The target is a protein from Pseudonocardiaceae that contains a CdiI immunity domain. The starting design was a 67-residue minibinder.

Target sequence: MNDQITPHEQRTQALRDLVELRIPVRAATSALSRFNWDSEDELVPLTRGDAIRVLRGYLDQTLNTEDIQLWAESLEGRDDVGREPGFADQLTEFLFEVATPELAGPLTPELAQRWIATFSTGSTHK

Starting binder: QRVRRVYIIYVRNGGEVIKIRRRNPDPDMKRSLKRYAPRVKEYAREILSDKDPEDINVYFDVEEEEQ

Predicted structure:
């Protein structure tokens, strides 16, 4: 265990673990539970690459629907998680839709492929 | 964790109620309301048949759920 890193660095590492799925979603959310959600600074960006990774995990069945829903819920409201420039609205919409199947409908392979295509084209939202 | 807080977001439009669960919500209820209510209302208008936005109400509640 590396016990010489600061709480700020521990928080940043825990955020990377979640955003980038470096560890299982439930373990990452548990590790984050001791840190505040609010922040004056964004510590870790959420990128299109991160979203594509999660969507591909859903499509190849390495992530189940519950895991991706928990992932989205755990990120959507955090001040310390930024958004890739030019894609903030699209990434925010993606997180909300995945987190809220009661309104947006369940994630399906077709929907996942549409989001991957959207994120892969490099189109800016403007 | 044996018991955790779960936000229940209720969307009401006349007699219709949509219950939305968040298993890992932002613990700050004011921030959660500010973030979720407008977007929830926007989506709910497309699902719920009524036309008047004033008839769509969003409520937040906290329930305990065993893991």
């Amino acid at each position: 265990m590396n016990d010489q890193i600061t709480p700020h660095e521990q928080r940043t590492q825990a955020l990377r673990d979640l955003v980038e799925l470096r560890i299982p979603v439930r373990a990452a959310t548990s590790a984050l539970s001791r840190f505040n959600w609010d922040s004056e600074d964004e510590l870790v960006p959420l990128t299109r690459g991160d979203a594509i990774r999660v969507l591909r995990g859903y499509l190849d069945q390495t992530l189940n629907t519950e895991d991706i829903q928990l992932w989205a819920e755990s990120l959507e409201g955090r001040d310390d998680v930024g958004r890739e420039p030019g894609f903030a609205d699209q990434l925010t919409e993606f997180l909300f839709e995945v987190a809220t199947p009661e309104l947006a409908g369940p994630l399906t392979p077709e929907l996942a492929q549409r989001w991957i295509a959207t994120f892969s084209t490099g189109s800016t939202h403007k | 964790q044996r018991v955790r807080r779960v936000y229940i977001i209720y969307v009401r439009n006349g007699g219709e109620v949509i219950k939305i669960r968040r298993r890992n919500p932002d613990p700050d209820m004011k921030r959660s309301l500010k973030r979720y209510a407008p977007r929830v209302k926007e989506y709910a208008r497309e699902i719920l048949s009524d036309k008047d936005p004033e008839d769509i109400n969003v409520y937040f509640d906290v329930e305990e759920e065993e893991q």

The site on the target includes acidic residues (Asp38, Glu73, Glu76, Asp79, Glu97, Glu102) and hydrophobic ones (Trp37, Phe96, Leu103). Every structure and binding outcome here was computed, not measured. All substitutions were made in the binder, each mutant being built on the running best and compared with it.

## Mutant 1: R31I

Binder Arg31, in the helix, lay against target Asp38 and formed a salt bridge with Asp79. With R31I, predicted affinity worsened, and the start was kept. No reliable pose emerged, plausibly because isoleucine offers these carboxylates no charge partner.

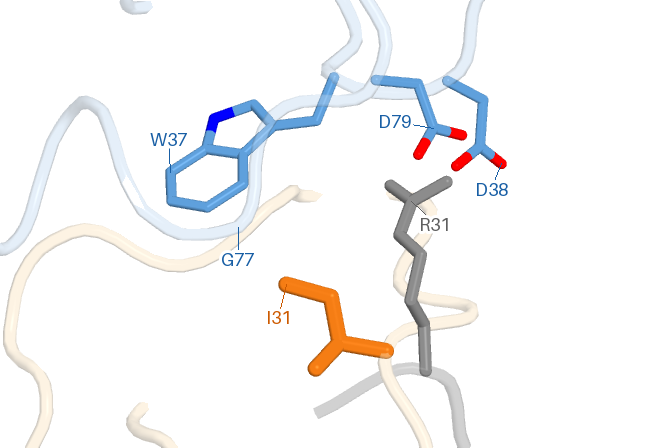
R31I near target Asp38 and Asp79, with the old side chain gray, the new one orange and target residues blue. These views use one predicted model apiece and draw its polar contacts as dashes; the text follows the consensus of the predictions, so the two can differ.

## Mutant 2: D26L

Binder Asp26, in a loop, rested against target Trp37. With D26L in place, modelled binding stayed level, and the substitution was not retained. Leucine also met Trp37, suggesting that this contact needed no negative charge.

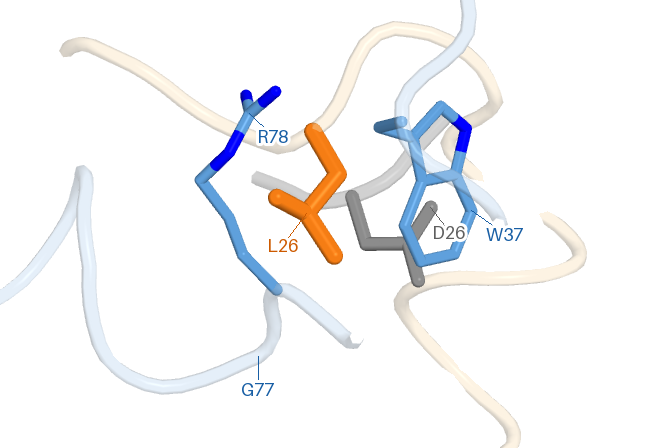
D26L beside target Trp37, Gly77 and Arg78.

## Mutant 3: I18K+D26N

Binder Ile18, on the second strand, touched target Leu103, while Asp26 touched Trp37. For I18K+D26N, expected binding was weaker than the running best's, so both were dropped. The pose was uncertain. Lysine may suit a hydrophobic neighbor poorly, but neither substitution was tested alone.

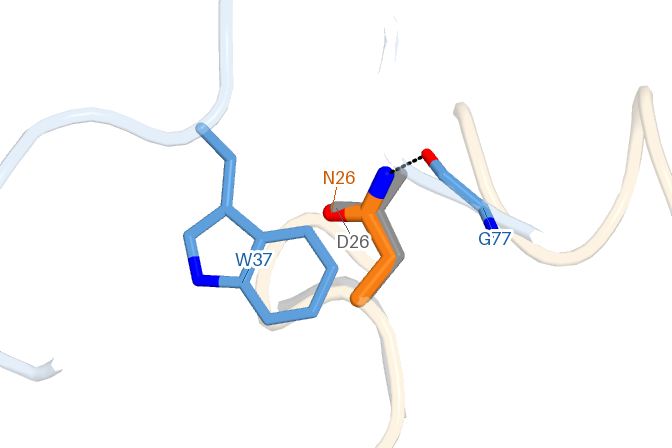
D26N near target Trp37 and Gly77.

## Mutant 4: I18V

This time only binder Ile18, the neighbor of target Leu103, changed. Edited by I18V, the binder was predicted to bind about as strongly, and the start remained the running best. Valine reached Leu103 and Glu102, so a smaller hydrophobic side chain apparently sufficed.

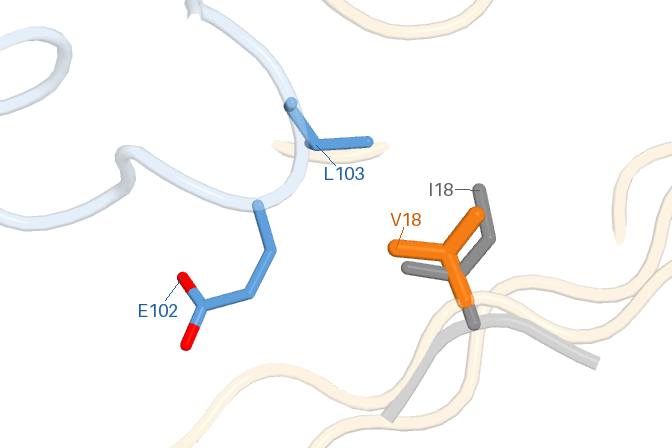
I18V beside target Glu102 and Leu103.

## Mutant 5: Y36I+Y43R

In the binder's helix, Tyr36 hydrogen-bonded to target Glu76. Tyr43 lay against Phe96, Glu97 and Leu103, hydrogen-bonding to Glu97. The modelled Y36I+Y43R mutant was seemingly a stronger binder and became the running best.

Ile36 still touched Glu76, while Arg43 kept the Phe96 contact and formed a salt bridge with target Glu93. Binder Asp26 also gained a hydrogen bond to Trp37. Arginine's long stem and charged tip may suit an aromatic ring bordered by acids, although the credit cannot be divided between the substitutions.

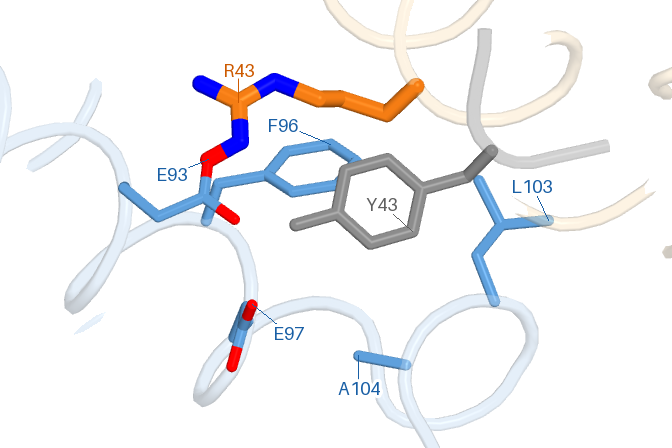
Y43R among target Glu93, Phe96, Glu97 and Leu103.

## Mutant 6: R31M+V40N

Binder Arg31 now paired with target Asp38, and Val40, further along the helix, touched Phe96. With R31M+V40N, predicted affinity worsened sharply, and the pair was discarded. No dependable pose was found. Removing the charge or placing a polar amide against Phe96 could each have contributed.

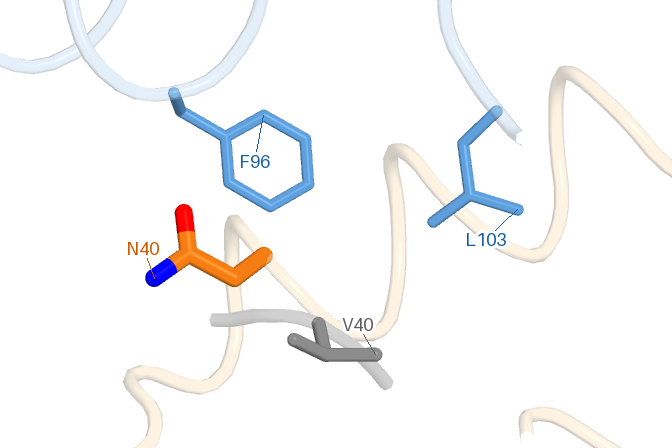
V40N near target Phe96 and Leu103, with the mutant laid onto the earlier design's pose.

## Mutant 7: R22V+R43Q

Binder Arg22, on the second strand, touched target Glu73 and Ala99, formed a salt bridge with Glu76, and hydrogen-bonded to Thr100 and the Ala99 backbone. Arg43 met Glu93 and Phe96. With R22V+R43Q in place, computed binding fell steeply, and neither was kept. The model gave no trustworthy pose. Valine cannot reproduce Arg22's polar network, a likely cause, though Arg43's charge vanished too.

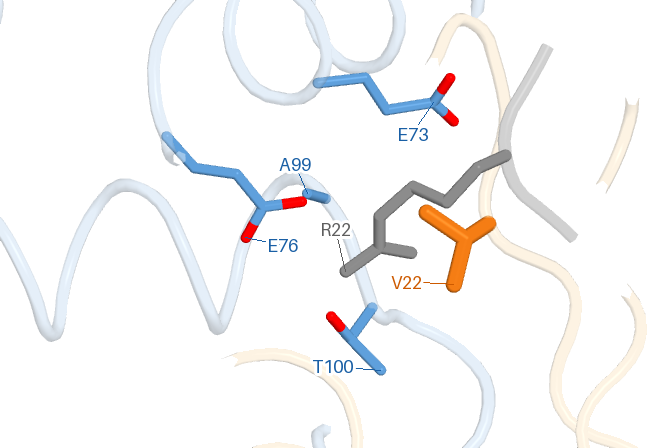
R22V near target Glu73, Glu76, Ala99 and Thr100, with the mutant laid onto the earlier design's pose.

## Mutant 8: I18V+K19E

Binder Ile18 touched target Leu103, and Lys19 only grazed Glu102. For I18V+K19E, expected binding was weaker than the running best's, so the pair was rejected. Val18 met Glu102 and Leu103, Glu19 remained peripheral, and binder Asp26 lost its hydrogen bond to Trp37. Since I18V alone had been neutral earlier, repulsion between Glu19 and the acidic target is a reasonable suspect.

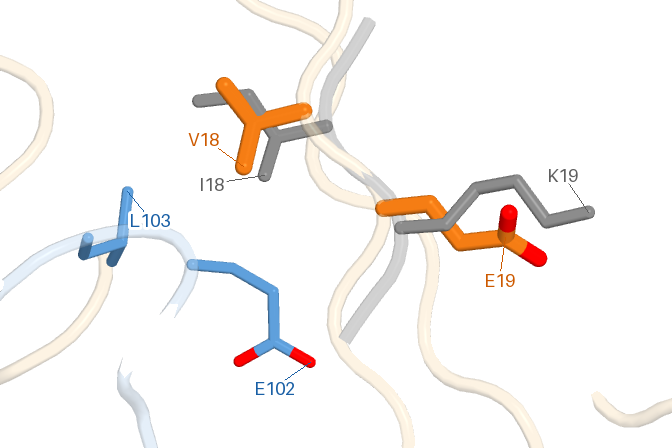
I18V+K19E beside target Glu102 and Leu103.

## Mutant 9: D28N+R43M

Binder Asp28, early in the helix, brushed target Asn36, while Arg43 engaged Glu93 and Phe96. Edited by D28N+R43M, the binder was predicted to bind about as strongly, leaving the running best unchanged. Asn28 made no lasting contact. Met43 lay against Phe96, Leu103 and Ala104, so hydrophobic packing may have offset the lost salt bridge.

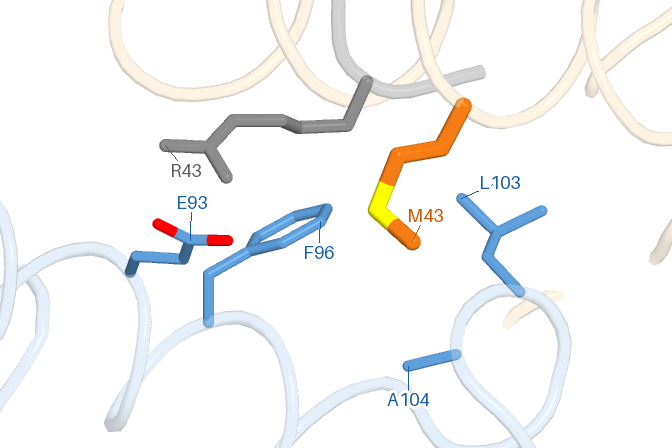
R43M among target Glu93, Phe96, Leu103 and Ala104.

## Mutant 10: I20V+D26G

Binder Ile20, on the second strand, touched target Thr100, Glu102 and Leu103, and Asp26 hydrogen-bonded to Trp37. The modelled I20V+D26G mutant was seemingly no different as a binder and was not adopted. Val20 kept Thr100 and Leu103, while Gly26 scarcely reached Trp37. Binder Pro27 gained contact with that ring, perhaps compensating.

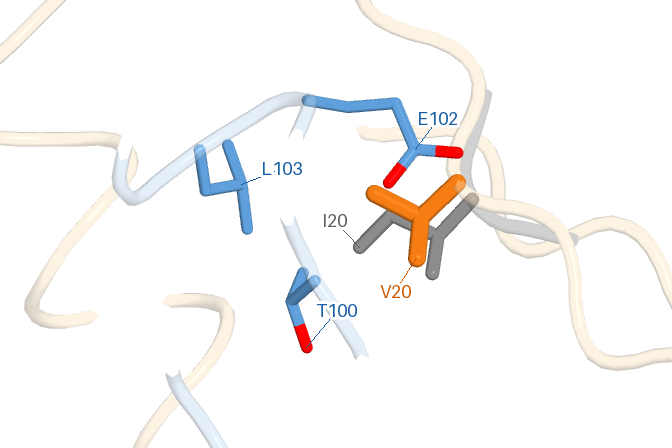
I20V beside target Thr100, Glu102 and Leu103.

## Mutant 11: R22G+D26E

Binder Arg22 held its network with target Glu73, Glu76, Ala99 and Thr100, and Asp26 bonded to Trp37. With R22G+D26E, predicted affinity worsened greatly, and both were dropped. No convincing pose remained. Glycine removes the whole arginine side chain and may loosen the strand, but Glu26 could share the blame.

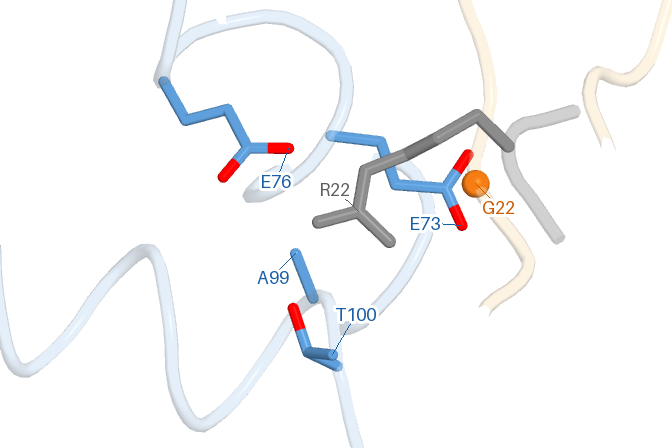
R22G near target Glu73, Glu76, Ala99 and Thr100, with the mutant laid onto the earlier design's pose.

## Mutant 12: D28M

Binder Asp28 made only glancing contact with target Asn36. With D28M in place, modelled binding rose substantially, giving a new running best. Met28 settled against Trp37, and its flexible, nonpolar chain probably suited the indole ring. Asparagine had brought no gain in mutant 9, albeit alongside R43M, which points to packing more than simple charge removal.

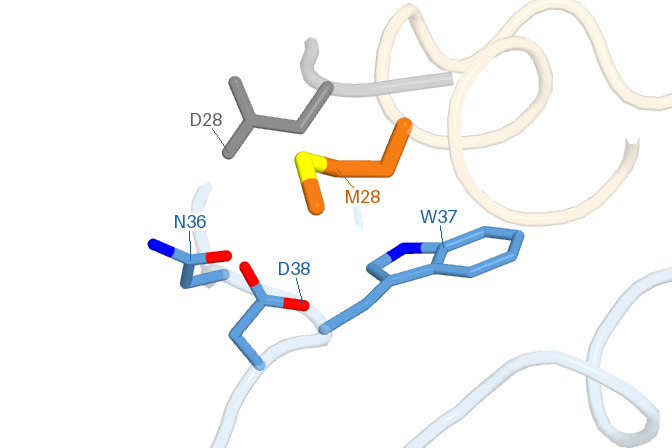
D28M near target Asn36, Trp37 and Asp38.

## Mutant 13: I20V+S32N

Binder Ile20 touched target Thr100, Glu102 and Leu103, while Ser32, in the helix, touched Trp37. For I20V+S32N, expected binding was stronger than the running best's, and both were carried forward.

Val20 retained Thr100 and Leu103. Asn32 kept Trp37 and added a hydrogen bond to Glu76, and binder Arg21 gained a salt bridge with Glu102. The amide's longer reach may have helped, though neither substitution was isolated.

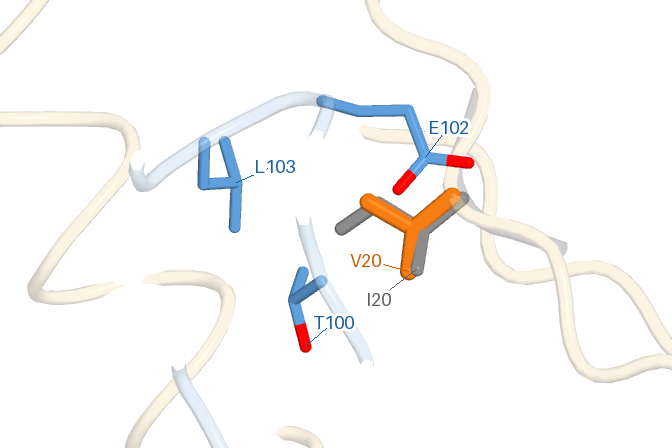
I20V next to target Thr100, Glu102 and Leu103.

## Mutant 14: I18V+P27K

Binder Ile18 met target Leu103, whereas Pro27, at the start of the helix, had no consistent target contact. Edited by I18V+P27K, the binder was predicted to bind far less strongly, and the pair was set aside. The pose was unresolved. Given the earlier tolerance of I18V, losing a proline that shaped the helix entrance seems the likelier cause.

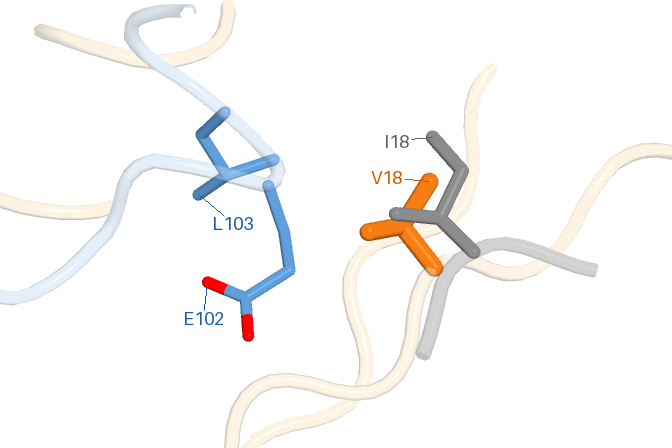
I18V near target Glu102 and Leu103.

## Mutant 15: D26Y

Binder Asp26 lay against target Trp37 and hydrogen-bonded to it. The modelled D26Y mutant was seemingly a much weaker binder and was discarded. Tyr26 found no stable contact, and binder Asn24 lost its contacts with target Leu70 and Ser74. Leucine and glycine had been tolerated in earlier backgrounds, so the bulky ring may have disturbed the loop.

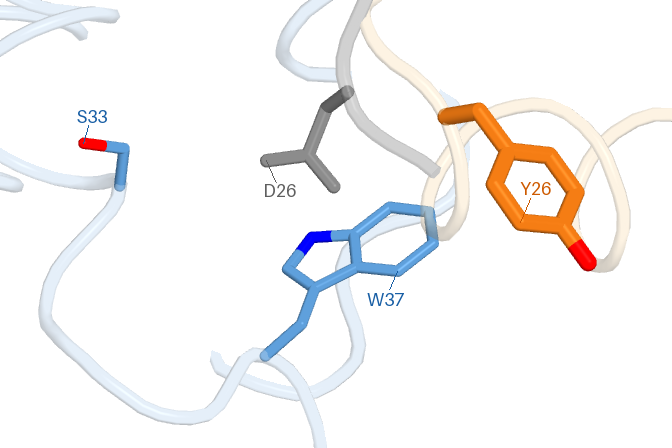
D26Y near target Ser33 and Trp37.

## Mutant 16: P27K+M29P

Binder Pro27 lacked a steady partner, while Met29, in the helix, touched target Trp37 and Glu73. With P27K+M29P, predicted affinity worsened markedly, and neither was kept.

Lys27 reached Ser33 and made a backbone hydrogen bond to Trp37. Pro29 retained only Trp37, and binder Asn24 lost its backbone bond to Glu73. Moving the proline may have distorted the junction of loop and helix.

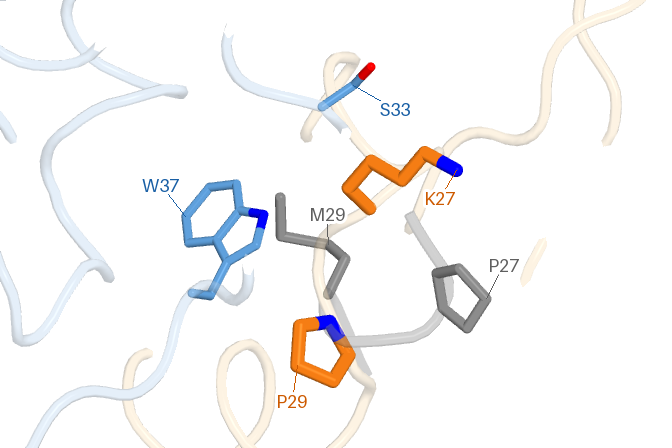
P27K+M29P near target Ser33 and Trp37, with the old binder laid onto the new pose.

## What the target wants

The best design was mutant 13, carrying I20V+D28M+S32N+Y36I+Y43R. It had a confidently modelled interface and was predicted to bind far better than the start.

Final binder: QRVRRVYIIYVRNGGEVIKVRRRNPDPMMKRNLKRIAPRVKERAREILSDKDPEDINVYFDVEEEEQ

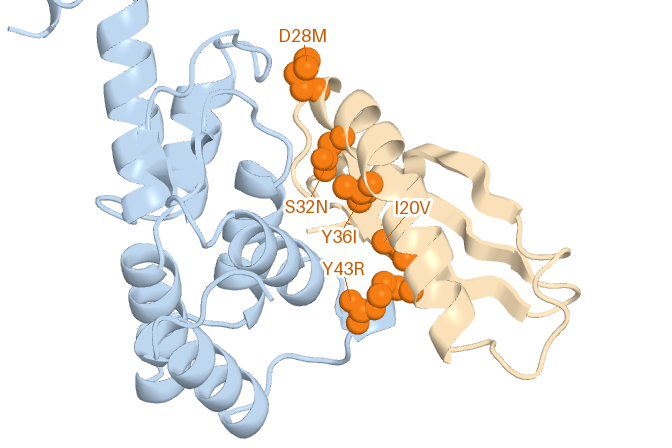
The final complex, with the target pale blue, the binder pale orange and side chains differing from the start as orange spheres.

The predictions favored positive charge facing the target's acids: binder Arg22 at Glu76, and Arg31 and Arg35 toward Asp38 and Asp79. Around target Trp37, they favored methionines at binder positions 28 and 29, with Asn32 also reaching Glu76. Target Phe96 and Leu103 were covered by aliphatic side chains at binder positions 18, 20, 40 and 47, and by a long one at 43, either arginine or methionine. Backbone hydrogen bonds from binder residues 21, 23 and 24 tied the strand and loop to Glu102 and Glu73.

The predictions argued against a bulky aromatic at binder position 26 and against uncharged replacements for Arg31. On the less certain evidence of paired substitutions, they also disfavored replacing Arg22 or Pro27, and placing lysine at 18, glutamate at 19, proline at 29 or asparagine at 40.